# Designing a minibinder around a tryptophan

A tryptophan, with its broad aromatic face, sits in a loop of our target, a zinc-ribbon domain containing protein from Betaproteobacteria. The binder is a 63-residue minibinder. All structures here are models, and every effect on binding is an estimate that no experiment has checked.

Target sequence: MTISIDRSQWCRRSQRTTGHYDEDATEYEGIRCKCRLCTRSFVFTAEEQKNAYEVEKRFVWYLPKHCKECASHRESIEEPTKASRQEEGVSLNPVSC

Starting binder: HMSAVERLYRYFREFYARHGSFKAFRRALRQFLIDAPFSDAETEAVHNAFEELRAIYAPLDNQ

Structure prediction before any mutation:
Amino acid sequence: MTISIDRSQWCRRSQRTTGHYDEDATEYEGIRCKCRLCTRSFVFTAEEQKNAYEVEKRFVWYLPKHCKECASHRESIEEPTKASRQEEGVSLNPVSC
Amino acid sequence: HMSAVERLYRYFREFYARHGSFKAFRRALRQFLIDAPFSDAETEAVHNAFEELRAIYAPLDNQ
Repeated sequence: MTISIDRSQWCRRSQRTTGHYDEDATEYEGIRCKCRLCTRSFVFTAEEQKNAYEVEKRFVWYLPKHCKECASHRESIEEPTKASRQEEGVSLNPVSC
Repeated sequence: HMSAVERLYRYFREFYARHGSFKAFRRALRQFLIDAPFSDAETEAVHNAFEELRAIYAPLDNQ
């Protein structure tokens, strides 16, 4: 079963930019990424990509920084050592991707 | 400590000097993003710089 790219569902900025998929690519493929916390490799799956780019409208250059295990652990361990404004404001970038 | 945009320019110079082609550089973009995952703000700056390089160098690929 293939996971098709529907570029019409990308956010407008993703549609107008050069992404890491060739312009004639028609299917997502899994991308091996490296977790910045535990250093293990993990796969950003084709299905996850479709959801991120087409449903959540994330910019097409988005790639996850952490594997799912580390991401869930981070949420339960909030270290206040950084007074971080860590995107808490969701200070959306100007708007749309 | 190099900024995200400086990282892109260094990466571009290395690939373009080696291959003489923006297309070759563009194909390496995925690995660049994997190796240096950026914040959303850094991504915006890097993307803007990338599009400037594309406007200048992509047309030269066929000369």

The tryptophan is target W61. In the starting model, binder L29 and L33 from helix 2 gather around it, along with T43, V46, H47 and F50 from helix 3. Nearby, the target offers a helix bearing R13, R16 and T17, then a loop beginning at T18. Each trial makes one or more swaps in the incumbent, the best binder so far, and is judged against it.

## Trial 1: R27->E and F50->L

Together these swaps bring a large predicted loss. In the incumbent, R27 on helix 2 only grazes target D22, while F50 on helix 3 rests against target T18 and W61. The variant has no reliable docked model. Glutamate could repel D22, and leucine offers W61 less surface, but we cannot separate the two effects.

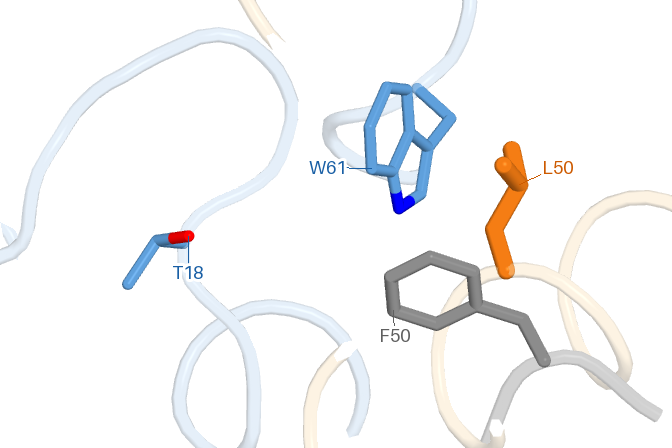
F50->L beside target T18 and W61, with the old side chain gray, the new one orange and target residues blue. Only one of the repeated predictions is pictured each time, with dashes for its possible hydrogen bonds; some don't hold up in repeat predictions, and the text doesn't count them.

## Trial 2: H47->F

This swap is expected to make little difference, so the incumbent stays. H47, on helix 3, hydrogen-bonds to target R13 and T17 and lies against T17, F59 and W61. Phenylalanine keeps only the F59 and W61 contacts. Perhaps a more hydrophobic ring among these aromatics compensates for the missing hydrogen bonds.

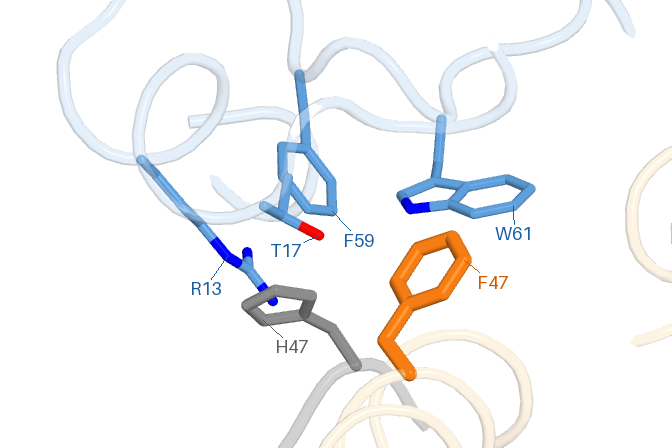
H47->F with target R13, T17, F59 and W61.

## Trial 3: V46->R and F50->D

The variant is expected to be a much weaker binder. Both original helix 3 side chains touch target W61, and with their replacements the model finds no convincing placement. Burying charges against a tryptophan is plausibly costly because they must shed water, though either swap could be responsible.

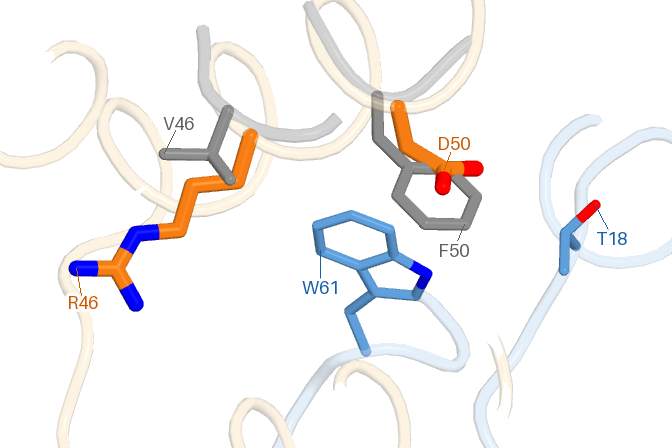
V46->R and F50->D near target T18 and W61, with the variant laid onto the incumbent's pose.

## Trial 4: S39->A and F50->M

There is no clear predicted gain or loss, and neither swap is kept. S39, in the binder's loop, brushes target K65, whereas alanine makes no lasting contact. M50 preserves the packing of F50 on target T18 and W61. A long, flexible, nonpolar side chain seems able to stand in for the ring, at least alongside A39.

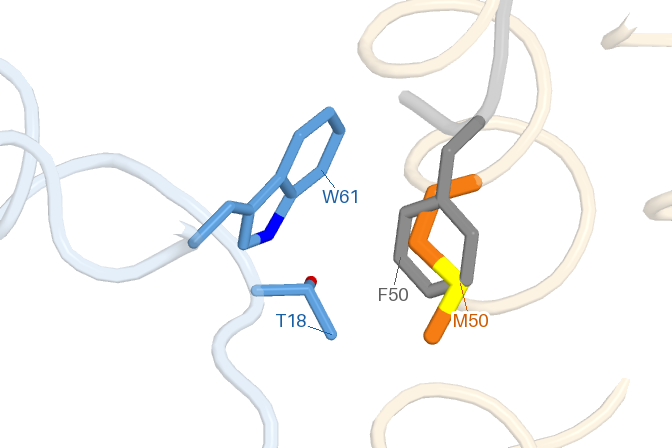
F50->M against target T18 and W61.

## Trial 5: R30->P and P37->E

The pair yields a large predicted gain and becomes the incumbent. R30, on helix 2, hydrogen-bonds to target H20, lies along H20, Y21 and I31, and forms a salt bridge with target E29. Proline retains only the packing on H20. In the binder's loop, E37 does what P37 did, touching target R36 and hydrogen-bonding to it through its own backbone.

The binder also shifts: its L33 reaches target L63, and its K23 meets target D22. Proline usually strains a helix, but here the new seating may outweigh that cost and the lost arginine contacts. Neither swap can be credited alone.

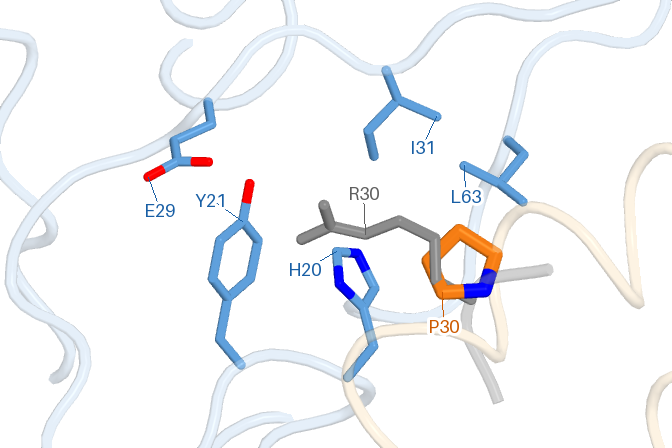
R30->P with target H20, Y21, E29, I31 and L63.

## Trial 6: R54->D

This swap is expected to hurt. R54, on helix 3, hydrogen-bonds to the backbone of target R16 and T17 and forms a salt bridge with target E23. Aspartate gives these up and bonds to target T18 instead. Target R16 and T17 end a helix, where exposed carbonyl oxygens welcome a positively charged donor. Arginine probably caps that end, which aspartate cannot do.

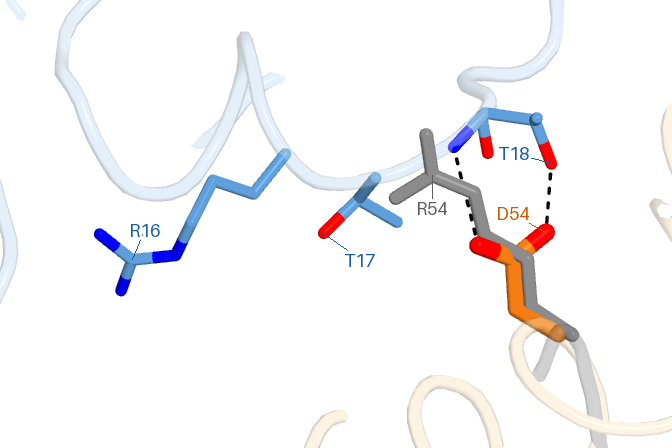
R54->D near target R16, T17 and T18, with the old binder laid onto the new pose.

## Trial 7: L29->F

The predicted loss is large. Both side chains pack against target W61 from helix 2. With phenylalanine, however, binder R26 loses its bonds to target T18, G19 and E23 and moves toward Y21 and D22. The larger ring may fit poorly enough to displace neighboring contacts.

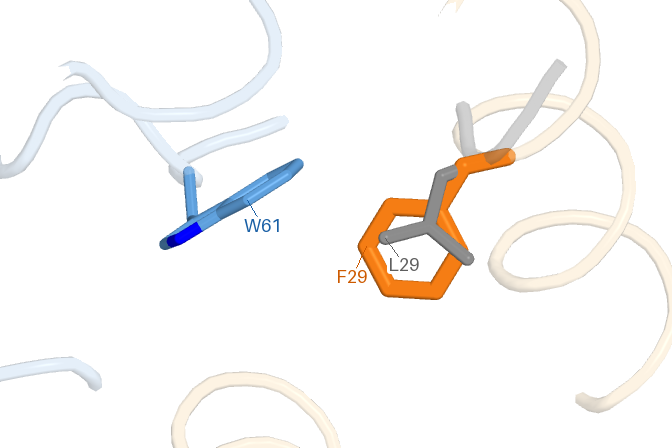
L29->F against target W61.

## Trial 8: E44->I

A weaker binder is expected from this swap. E44, on helix 3, forms a salt bridge with target R13, while isoleucine finds no steady partner. The backbone hydrogen bond from binder E37 to target R36 also disappears. This position appears to need charge pairing more than hydrophobic surface.

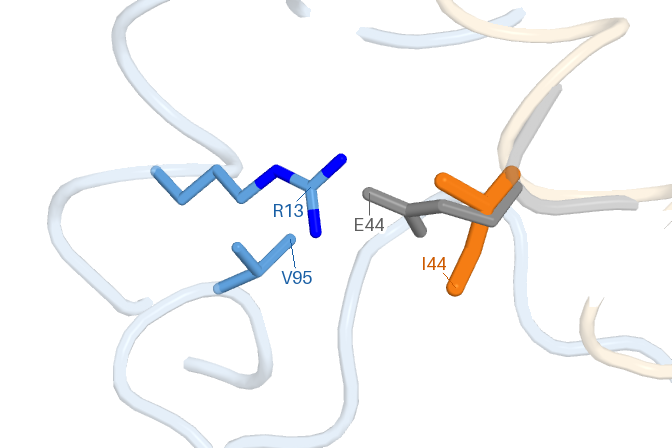
E44->I near target R13 and V95.

## Trial 9: R26->Q

Glutamine is expected to help, and the variant takes over as incumbent. From helix 2, R26 bonds to target T18, E23 and the backbone of G19 and Y21. Q26 keeps just the G19 hydrogen bond, while still resting on target H20 and D22.

Elsewhere, binder L29 gains contact with target H20, V46 with W61, and H47 with R13, although binder R54 loses its salt bridge to E23. A shorter, neutral side chain may let the surrounding residues settle better. A residue's own contacts are therefore an incomplete guide to its value.

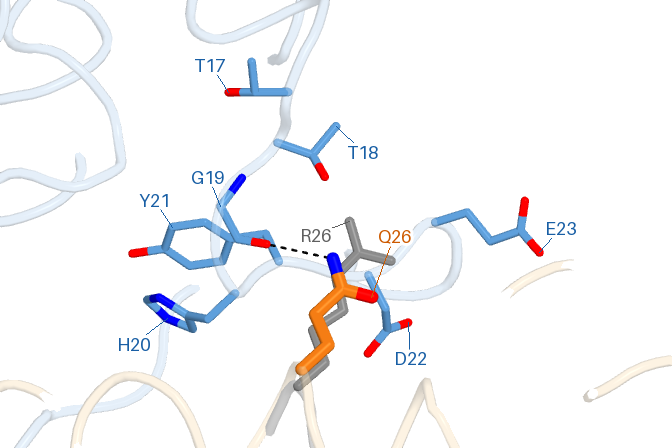
R26->Q beside the target stretch from T17 to E23.

## Trial 10: R54->E

This variant is expected to be a far weaker binder. Glutamate hydrogen-bonds to target T17 and T18, but it does not reproduce arginine's bonds to the backbone of R16 and T17. Binder Q26 and L29 also leave target H20. Although longer than aspartate, glutamate likewise has no hydrogen to offer a carbonyl, which fits the capping explanation.

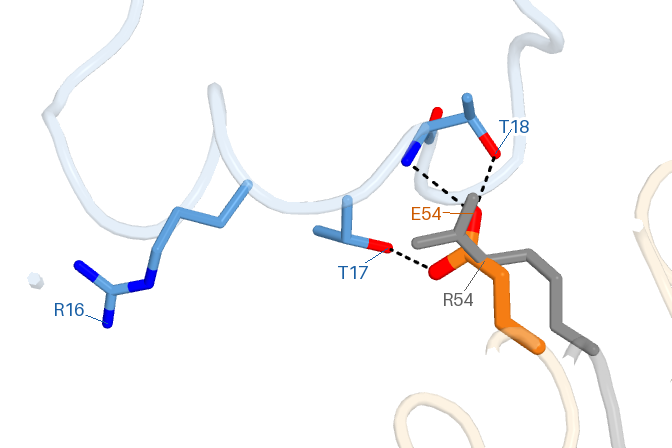
R54->E with target R16, T17 and T18.

## Trial 11: E37->K and D40->I

These swaps are expected to hurt badly. In the incumbent, loop residue E37 lies against target R36, while D40 on helix 3 pairs with target K65 and hydrogen-bonds to N93. No trustworthy complex emerges for the variant. Lysine may repel R36, and isoleucine cannot replace aspartate's polar bonds, but the share of each is unknown.

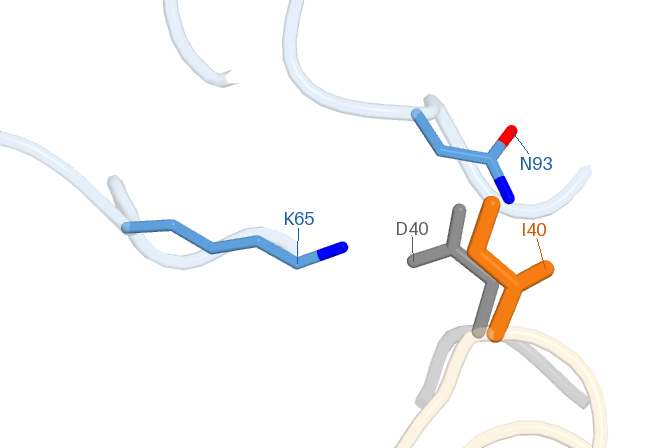
D40->I near target K65 and N93, with the variant laid onto the incumbent's pose.

## Trial 12: V46->D

The result is a predicted loss. Valine on helix 3 sits against target W61, whereas aspartate hardly reaches it. Binder L29 also loses contact with target H20. The side chains are similar in size, so the likely problem is a water-loving charge beside the nonpolar ring.

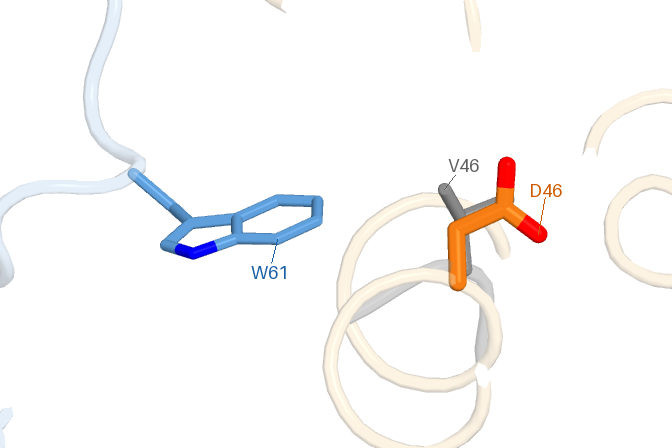
V46->D beside target W61.

## Trial 13: R54->F

Phenylalanine is expected to hurt greatly. It lies on target T17 and T18 but cannot make arginine's hydrogen bonds to the target backbone, and binder Q26 and L29 again part from target H20. Because this replacement is neutral, negative charge alone cannot explain the losses at position 54. What the replacements share is the missing donor.

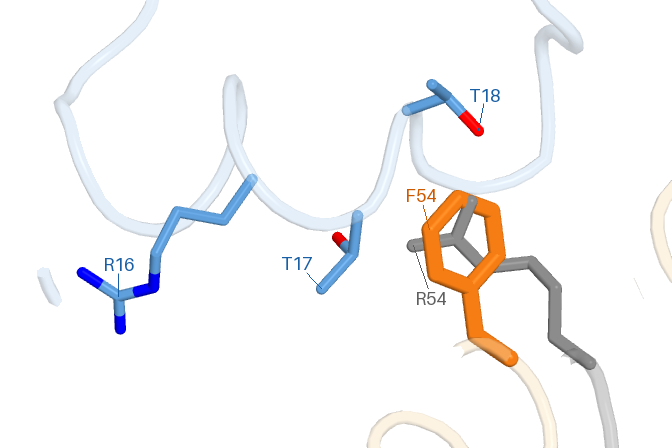
R54->F with target R16, T17 and T18.

## Trial 14: Q26->R and R54->E

Combining these swaps gives a large predicted loss. Restored to helix 2, R26 keeps the bond to target G19, adds one to T18 and touches W61. E54 hydrogen-bonds to target T17, but the backbone bonds of R54 are gone. Each swap alone moves toward a design predicted to be weaker, and the new R26 contacts do not rescue the pair.

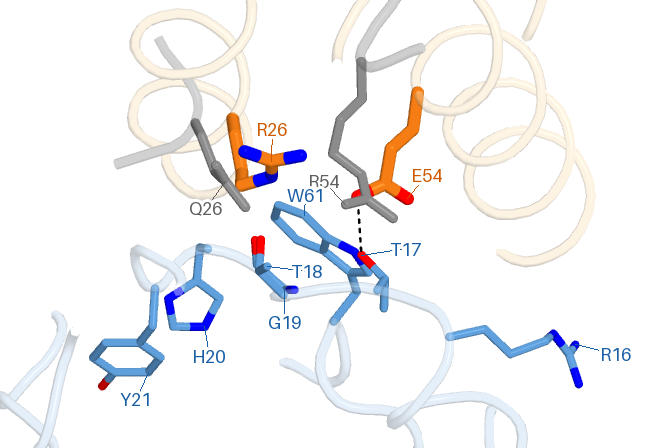
Q26->R and R54->E among target R16 to Y21 and W61.

## Trial 15: L29->F

With Q26 now present, this swap is expected to produce a much weaker binder. Leucine spans target H20 and W61, while phenylalanine touches only W61. Binder L33 loses W61 too, and binder R27 loses its salt bridge to target D22. Similar outcomes in both backgrounds suggest that leucine's shape suits this space better than a rigid ring.

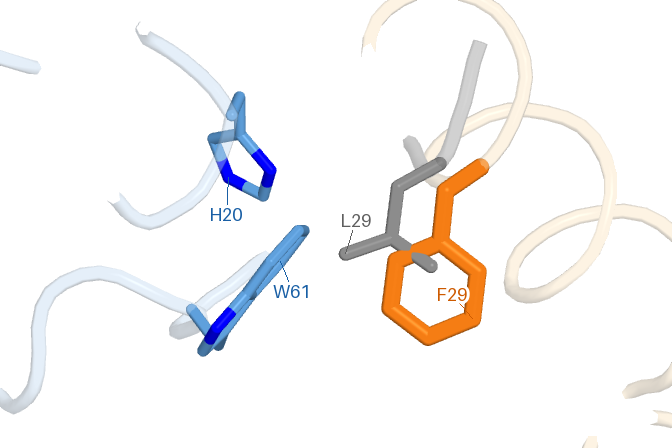
L29->F with target H20 and W61.

## Trial 16: I34->Y

Here the predicted loss is large. I34, on helix 2, nestles against target C33 and L63. Tyrosine keeps those contacts, reaches target P64 and hydrogen-bonds to its backbone. Meanwhile, binder L29 loses target H20, L33 loses L63, and E37 loses its hydrogen bond to R36. The extra bulk may disturb more than it adds.

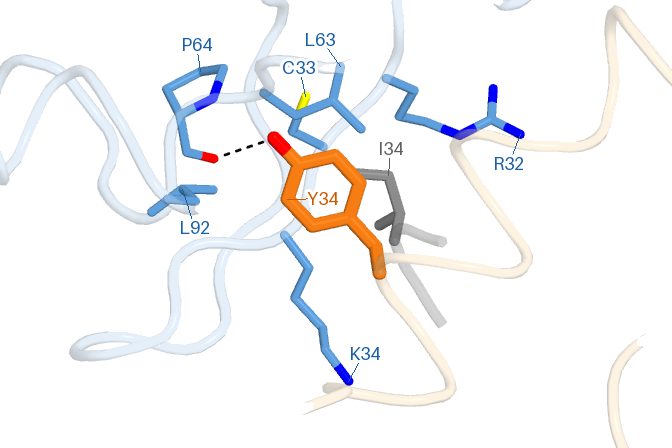
I34->Y near target R32, C33, K34, L63, P64 and L92.

## The final design

The best design is the incumbent from trial 9, carrying R26->Q, R30->P and P37->E. It is expected to be a much stronger binder than the starting design, and its interface is modelled with confidence.

Final binder: HMSAVERLYRYFREFYARHGSFKAFQRALPQFLIDAEFSDAETEAVHNAFEELRAIYAPLDNQ

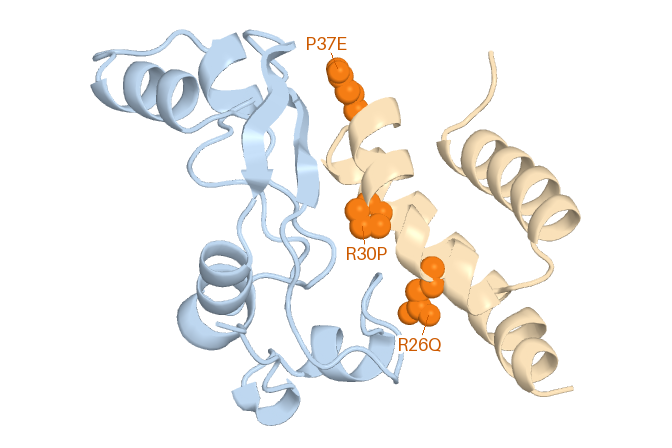
The final complex, with the target pale blue, the binder pale orange and side chains that differ from the start as orange spheres.

## What this target wants

The predictions favor a largely nonpolar pocket around target W61, built from binder L29, L33, V46, H47 and F50. Position 29 prefers leucine to phenylalanine, and position 46 prefers valine to aspartate. Position 47 accepts either histidine or phenylalanine, and methionine appears tolerable at 50. Beside the pocket, isoleucine at 34 suits target C33 and L63 better than tyrosine.

Around the rim, the models favor specific polar partners. Binder R54 donates hydrogen bonds to the backbone of target R16 and T17, and E44 pairs with target R13. Binder D40 meets target K65 and N93, though its contribution is not isolated. Along the target's G19 to D22 loop, glutamine at 26 is preferred to arginine. Binder P30 and E37 are supported as a pair.

The predictions argue against charges beside the tryptophan, bulky rings at 29 or 34, and giving up R54 or E44. They also caution against choosing a side chain for its new contacts without checking what its neighbors lose.